# Fitting a minibinder to a DUF6455 domain-containing protein

The surface this binder covers is built almost entirely from helices, with nonpolar side chains lying among charged and polar ones. It belongs to a DUF6455 domain-containing protein from Rhodobacterales, and the sequence shown may be just one domain. The 68-residue minibinder meets it with its second and third helices and nearby loops.

Target sequence: MTIREALGSFYAVREARLGQMGDMLDITGAMTALERGLCGDSELQSAVIRCLNCRNDEACKAWLAKAEHGAPPPSFCPNAQLFDGLRPR

Starting binder: MKVPRRYRKKVRKVVKEKGLSDEDFELAIEQIEEFQRSLSRKLRAGEENGRSMMEVAVREVLAFIEAL

Every structure here is a prediction, and every binding outcome is inferred from those structures without measurement. Each round makes one or more replacements in the incumbent, the best design so far.

## L27V/L43A/R44L

Binder Leu27 rests against target Arg4 and Leu7, and binder Leu43 against target Met21. Binder Arg44 touches target Met31 and forms a salt bridge with Glu35. Is there any binding benefit from L27V/L43A/R44L?

None; it is a large predicted liability, and the starting design stays. Val27 shifts toward target Ile3, Ala43 only grazes the surface, and the new leucine meets target Leu44 with no salt bridge. Lost packing and charge pairing probably matter, though their shares cannot be separated.

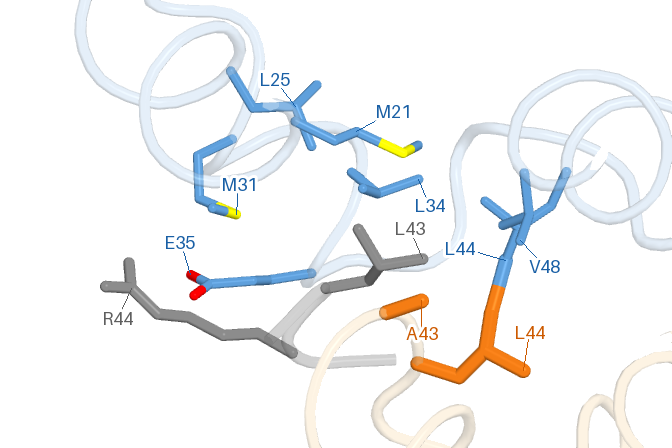
L43A/R44L near target Met21, Met31, Glu35 and Leu44, with old side chains gray, new ones orange and target residues blue. These views use one predicted model apiece and draw its polar contacts as dashes; the description keeps to bonds found in a majority of the models.

## M53L

Met53, in the binder's third helix, lies against target Leu44 and Val48. Does the M53L variant bind more tightly than the incumbent?

Yes, it is predicted to, and it becomes the incumbent. Leu53 keeps only the contact with target Leu44, while binder Ser52 moves a hydrogen bond from target Asp41 to Gln45. The less flexible leucine may settle more readily on this nonpolar patch.

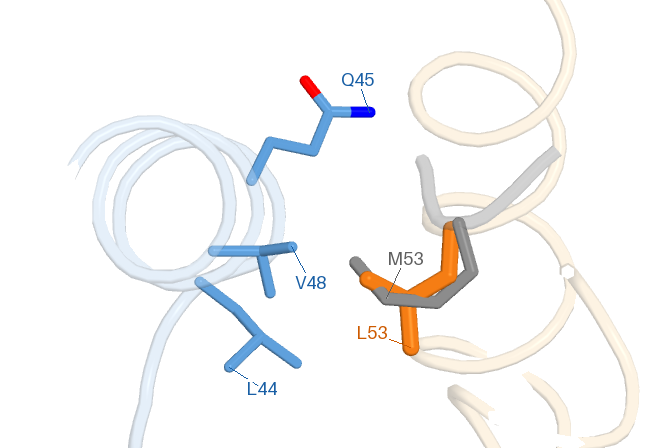
M53L beside target Leu44, Gln45 and Val48.

## K42L

Lys42, in the binder's second helix, lies along target Glu15, Leu18 and Gly19 and forms a salt bridge with the glutamate. Would you keep K42L or drop it?

Drop it; predicted binding suffers badly. Leu42 still touches target Leu18 and Gly19 but loses all contact with Glu15. In this version of the binder, lysine's combination of reach and charge seems important.

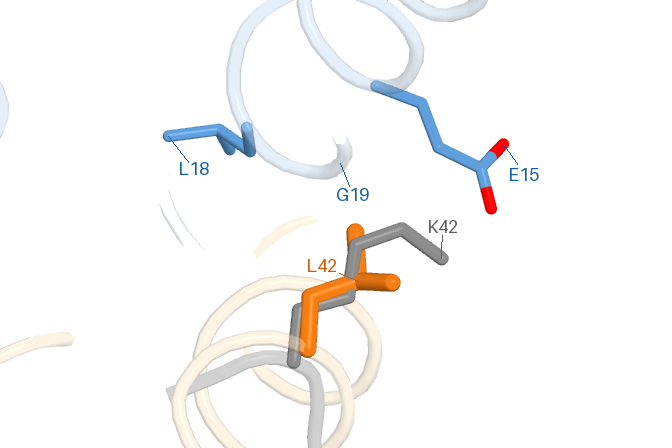
K42L with target Glu15, Leu18 and Gly19.

## L27R/L43Q/E55Q

Binder Leu27 touches target Arg4 and Leu7, binder Leu43 touches target Met21, and binder Glu55 hydrogen-bonds to target Gln45. Is L27R/L43Q/E55Q better than the incumbent, worse or the same?

Far worse, by prediction. Arg27 keeps the same neighbors and Gln43 adds a hydrogen bond to the backbone of target Leu18, but Gln55 scarcely reaches its partner. The cost could come from that lost bond or from putting polar groups where leucines sat.

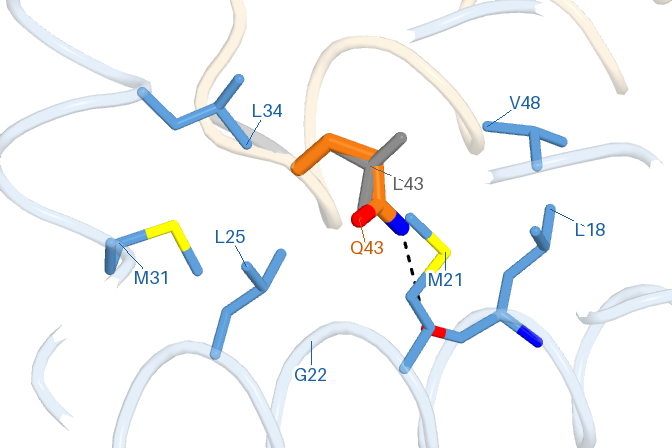
L43Q among target Leu18, Met21 and Leu25.

## L43G

Leu43 sits at the end of the binder's second helix, against target Met21. Is the binder improved by L43G?

It appears not; predicted binding worsens sharply. The variant cannot be placed reliably on the target, so its contacts are unknown. Glycine removes the nonpolar side chain and tends to loosen helices, and either effect could be responsible.

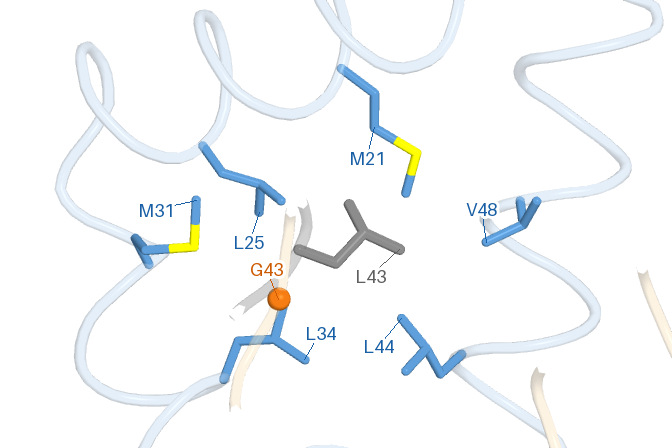
L43G, laid onto the earlier design's pose, near target Met21, Leu25, Met31 and Leu34.

## S52D

Ser52, in the binder's third helix, touches target Asp41 and hydrogen-bonds to target Gln45. Does S52D bring any binding benefit?

None; the model makes it a severe liability. Asp52 puts a negative charge beside target Asp41 and keeps only the backbone bond to Gln45. Binder Asn49 also loses its bond to that target aspartate. Repulsion and a disturbed hydrogen-bond network are the likely causes.

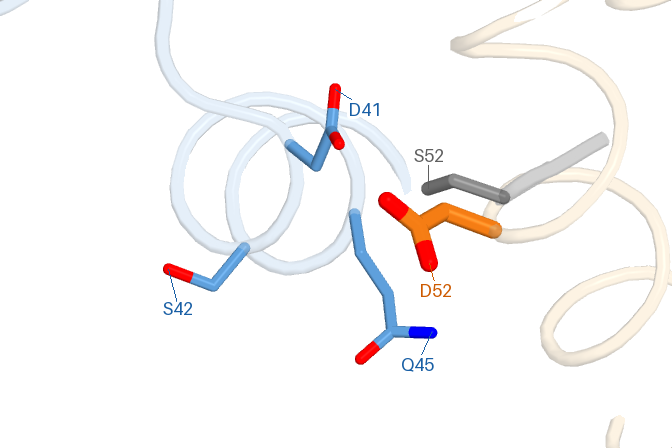
S52D beside target Asp41, Ser42 and Gln45.

## L27I/L43A/F64Y

Binder Leu27 meets target Arg4 and Leu7, binder Leu43 meets target Met21, and binder Phe64 covers target Ala6, Leu7 and Phe10. Does L27I/L43A/F64Y bind more tightly than the incumbent?

No; computed binding is much weaker. Tyr64 adds a hydrogen bond to the backbone of target Ala6, but Ile27 trades target Leu7 for Ile3, Ala43 makes only glancing contacts, and binder Leu68 leaves target Ile3. The glycine result makes the alanine a suspect, without isolating it.

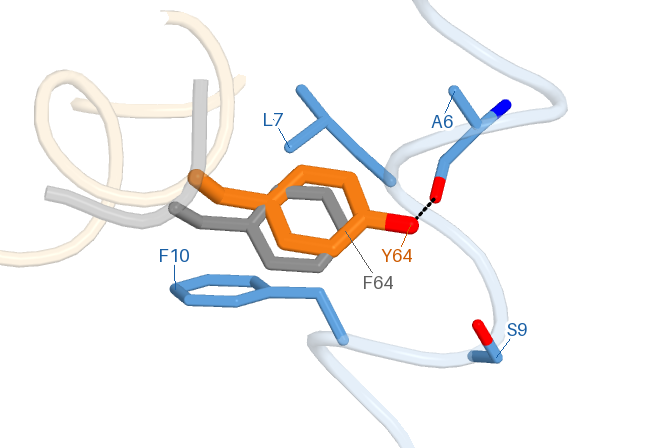
F64Y against target Ala6, Leu7 and Phe10.

## Q31Y

In the incumbent, Gln31 of the binder's second helix leans on target Tyr11. Would you keep Q31Y or drop it?

Keep it; predicted binding improves, and it joins M53L in the incumbent. Tyr31 spans target Leu7, Gly8 and Tyr11, and binder Glu48 gains contact with target Asp41. Glycine leaves an opening on a helix surface, which the broad ring probably covers well.

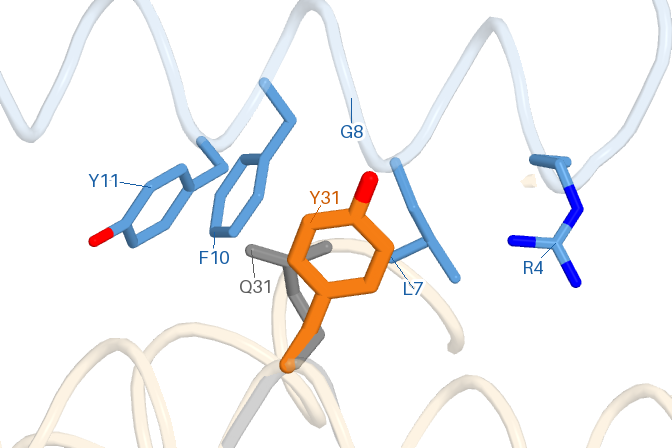
Q31Y with target Leu7, Gly8 and Tyr11.

## R44I/E48Q/F64S

The binder's loop residue Arg44 now forms salt bridges with target Asp26 and Glu35. Binder Glu48 sits near the like-charged target Asp41, and binder Phe64 covers target Ala6, Leu7 and Phe10. Is R44I/E48Q/F64S better, worse or the same?

Much worse, in the prediction. Ile44 still touches target Met31 and Glu35 but cannot pair charges. Ser64 bonds to the backbone of target Ala6 yet loses Leu7, and Gln48 hardly meets the target. Any relief from repulsion seems outweighed by lost salt bridges and packing.

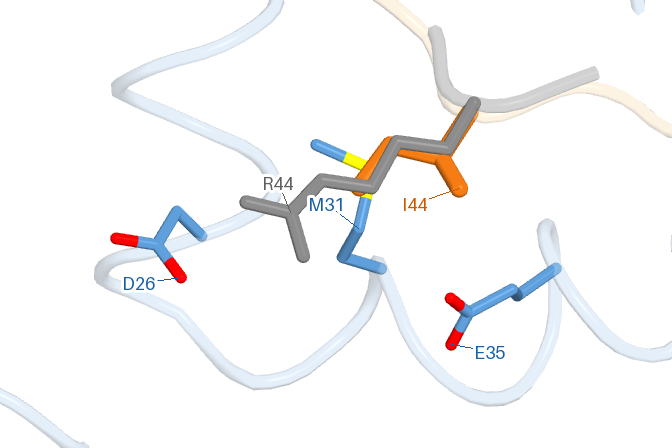
R44I near target Asp26, Met31 and Glu35.

## L27I

Leu27, in the binder's second helix, contacts target Arg4 and Leu7. Is the binder improved by L27I alone?

It appears not; predicted binding hardly changes, and the incumbent stays. Ile27 touches only target Arg4, and binder Leu20 leaves target Ile3. A new salt bridge from binder Glu30 to target Arg4 may offset these losses.

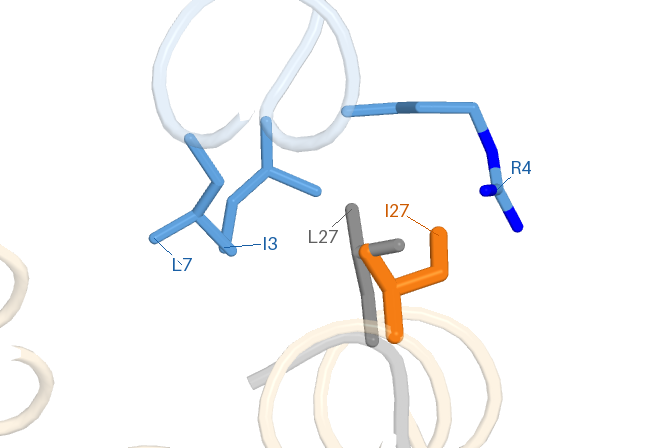
L27I beside target Ile3, Arg4 and Leu7.

## Y31L

Binder Tyr31 lies across target Leu7, Gly8 and Tyr11. Is there any binding benefit from Y31L?

None; it is a predicted liability. Leu31 reaches target Leu7 and Tyr11 but misses Gly8, and binder Lys42 fits less closely against target Glu15. Both glutamine and leucine trail tyrosine here, suggesting that the ring's breadth matters beyond simple hydrophobicity.

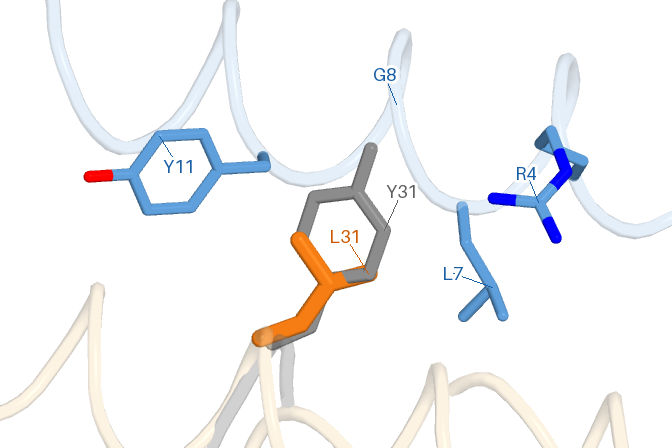
Y31L with target Leu7, Gly8 and Tyr11.

## L27Q

Binder Leu27 still rests on target Arg4 and Leu7. Does the L27Q variant bind more tightly than the incumbent?

No; binding is expected to be weaker. Gln27 keeps only target Arg4, and binder Leu20 loses target Ile3. Isoleucine gives up the same contacts without harm, so the difference may lie in glutamine's polarity or in the absence of the salt bridge from binder Glu30.

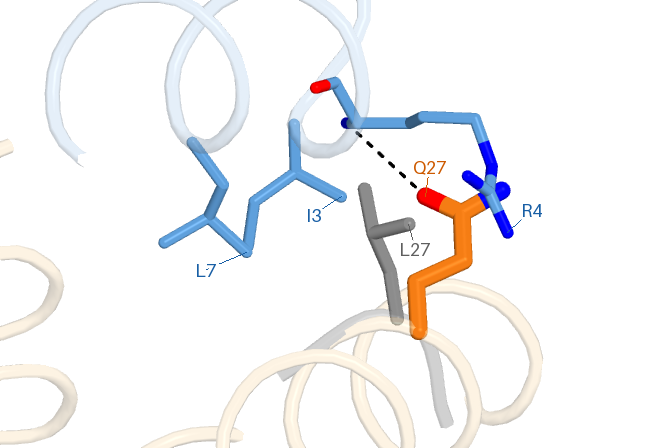
L27Q beside target Ile3, Arg4 and Leu7.

## L43I

Binder Leu43 touches target Met21 within a cluster of nonpolar residues. Would you keep L43I or drop it?

Drop it; modelled binding suffers. Ile43 adds contact with target Leu25, and binder Arg44 and Gly46 gain backbone hydrogen bonds to target Glu35 and Leu34, respectively. However, binder Glu48 leaves target Asp41, and binder Ser52 loses a bond to target Gln45. Branching nearer the backbone may shift the loop and following helix, though the contacts alone do not explain the loss.

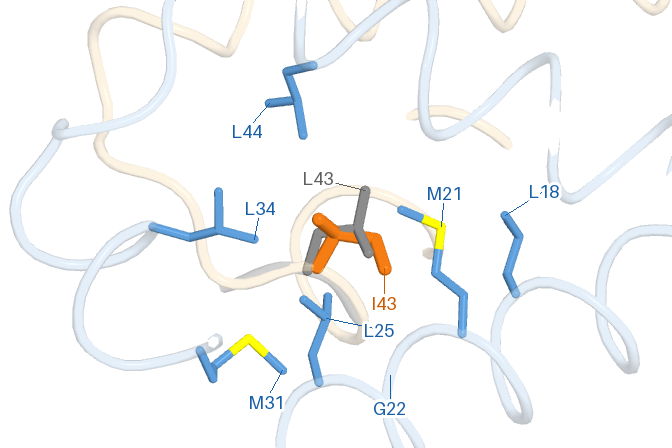
L43I among target Met21, Leu25, Met31 and Leu34.

## E34L/F35L/E60R

Binder Glu34 touches target Tyr11, and binder Phe35 touches target Tyr11, Arg14 and Leu18. On the binder's third helix, Glu60 forms a salt bridge with target Arg14 and rests on target Leu52. Is E34L/F35L/E60R better, worse or the same?

Better, by prediction, and all three replacements enter the incumbent. Both leucines contact target Tyr11. Arg60 keeps target Leu52 and hydrogen-bonds to Asn53, although it lies near the positive Arg14. Binder Lys42 stops packing against target Glu15 but retains the salt bridge.

The new bond, or a better nonpolar fit around target Tyr11, may outweigh the unfavorable charge. No single replacement can be credited.

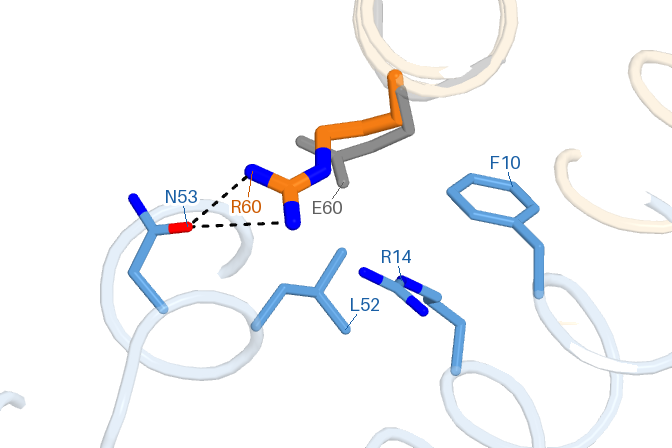
E60R with target Phe10, Arg14, Leu52 and Asn53.

## R44G/R60Q/F64L

Binder Arg44 pairs with target Asp26 and Glu35, binder Arg60 bonds to target Asn53, and binder Phe64 covers target Ala6, Leu7 and Phe10. Is the binder improved by R44G/R60Q/F64L?

It appears not; computed binding worsens. Gln60 bonds to target Arg14 instead, and Leu64 keeps the ring's partners, but Gly44 only skims the surface. Binder Leu20 and Leu27 also lose target Ile3. The missing salt bridges are a plausible cause, though they are not tested alone.

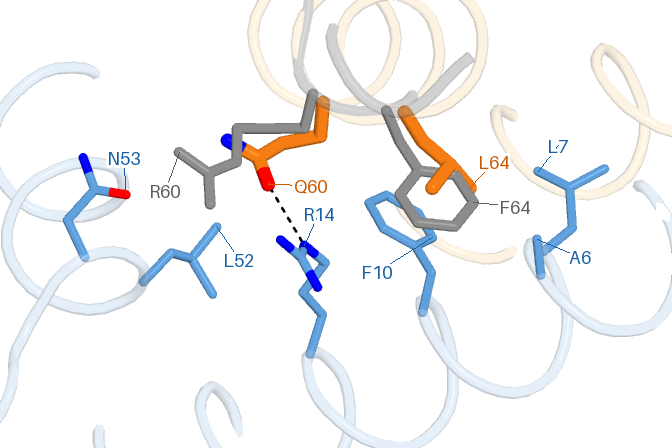
R60Q/F64L near target Ala6, Leu7, Phe10, Arg14 and Asn53.

## K42L in the updated incumbent

Binder Lys42 now has its salt bridge to target Glu15 but lies closely only against target Leu18 and Gly19. Does K42L offer any binding benefit here?

No benefit and no harm are predicted, so lysine stays. Leu42 again keeps target Leu18 and Gly19 and loses the salt bridge. This time binder Ser38 gains a hydrogen bond to target Tyr11, and binder Asn49 one to the backbone of target Cys39. These may compensate, or the lysine may already contribute less than before. A replacement's cost can depend on the design around it.

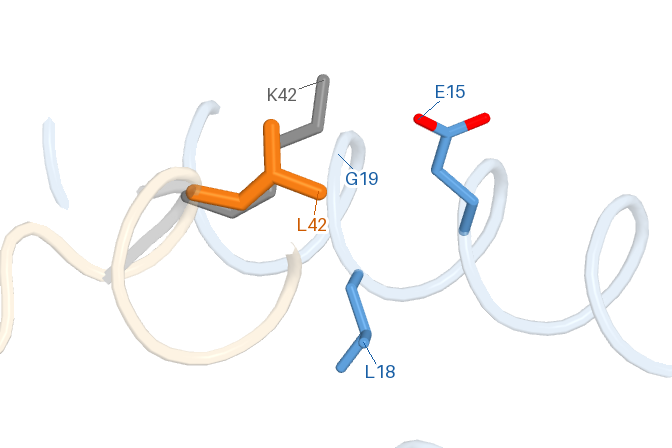
K42L beside target Glu15, Leu18 and Gly19.

## S52R

Binder Ser52 still sits against target Asp41 while bonding to Gln45. Does the S52R variant bind more tightly than the incumbent?

No; predicted binding is weaker. Arg52 gains a salt bridge to target Asp41 but keeps only the backbone bond to Gln45, and binder Asn49 and Glu55 lose their bonds to those two residues. Since both charges fare poorly, serine's advantage is probably that it fits without disturbing this network.

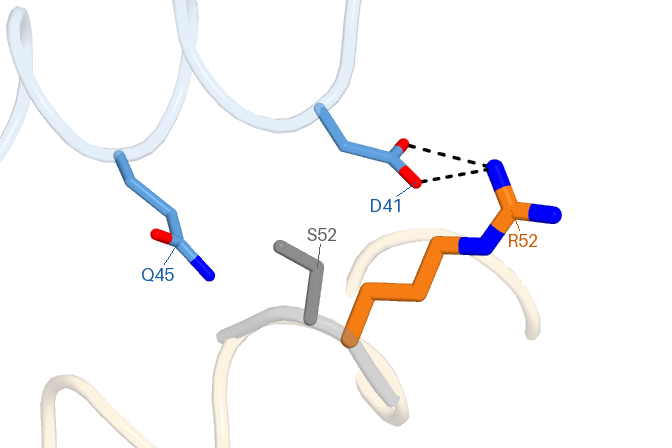
S52R with target Asp41 and Gln45.

## The resulting design

The best design carries M53L, Q31Y and E34L/F35L/E60R. It is predicted to bind far better than the starting binder, and its interface is modelled with confidence.

Final binder: MKVPRRYRKKVRKVVKEKGLSDEDFELAIEYIELLQRSLSRKLRAGEENGRSLMEVAVRRVLAFIEAL

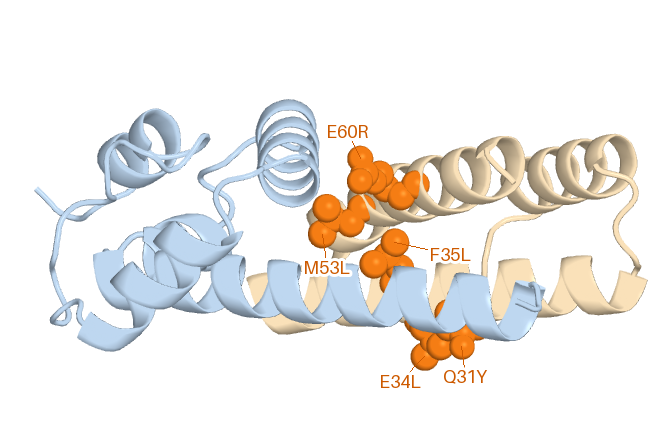
The whole final complex, with the target pale blue, the binder pale orange and side chains that differ from the start as orange spheres.

## What this target wants from a binder

Along the target stretch from Ile3 to Tyr11, the predictions favor nonpolar cover. Binder position 31 does best with tyrosine lying over target Gly8, and position 27 accepts leucine or isoleucine but fares worse with glutamine. Binder Phe64 also covers this stretch, though it is never changed alone. Binder Leu34, Leu35 and Arg60 are favored as a set.

Near target Met21, the predictions favor leucine at binder position 43, where even isoleucine falls short. Binder Arg44 suits target Asp26 and Glu35, although every variant that removes it carries other replacements. Binder Lys42 pairs with target Glu15, but leucine does about as well in the final design.

Around target Asp41, Leu44 and Gln45, they favor leucine at binder position 53 and a small, neutral serine at 52, with the hydrogen bonds of binder Asn49 and Glu55 intact. The changes they count against are shrinking position 43, removing the ring at 31 and placing either charge at 52, even when that creates a salt bridge.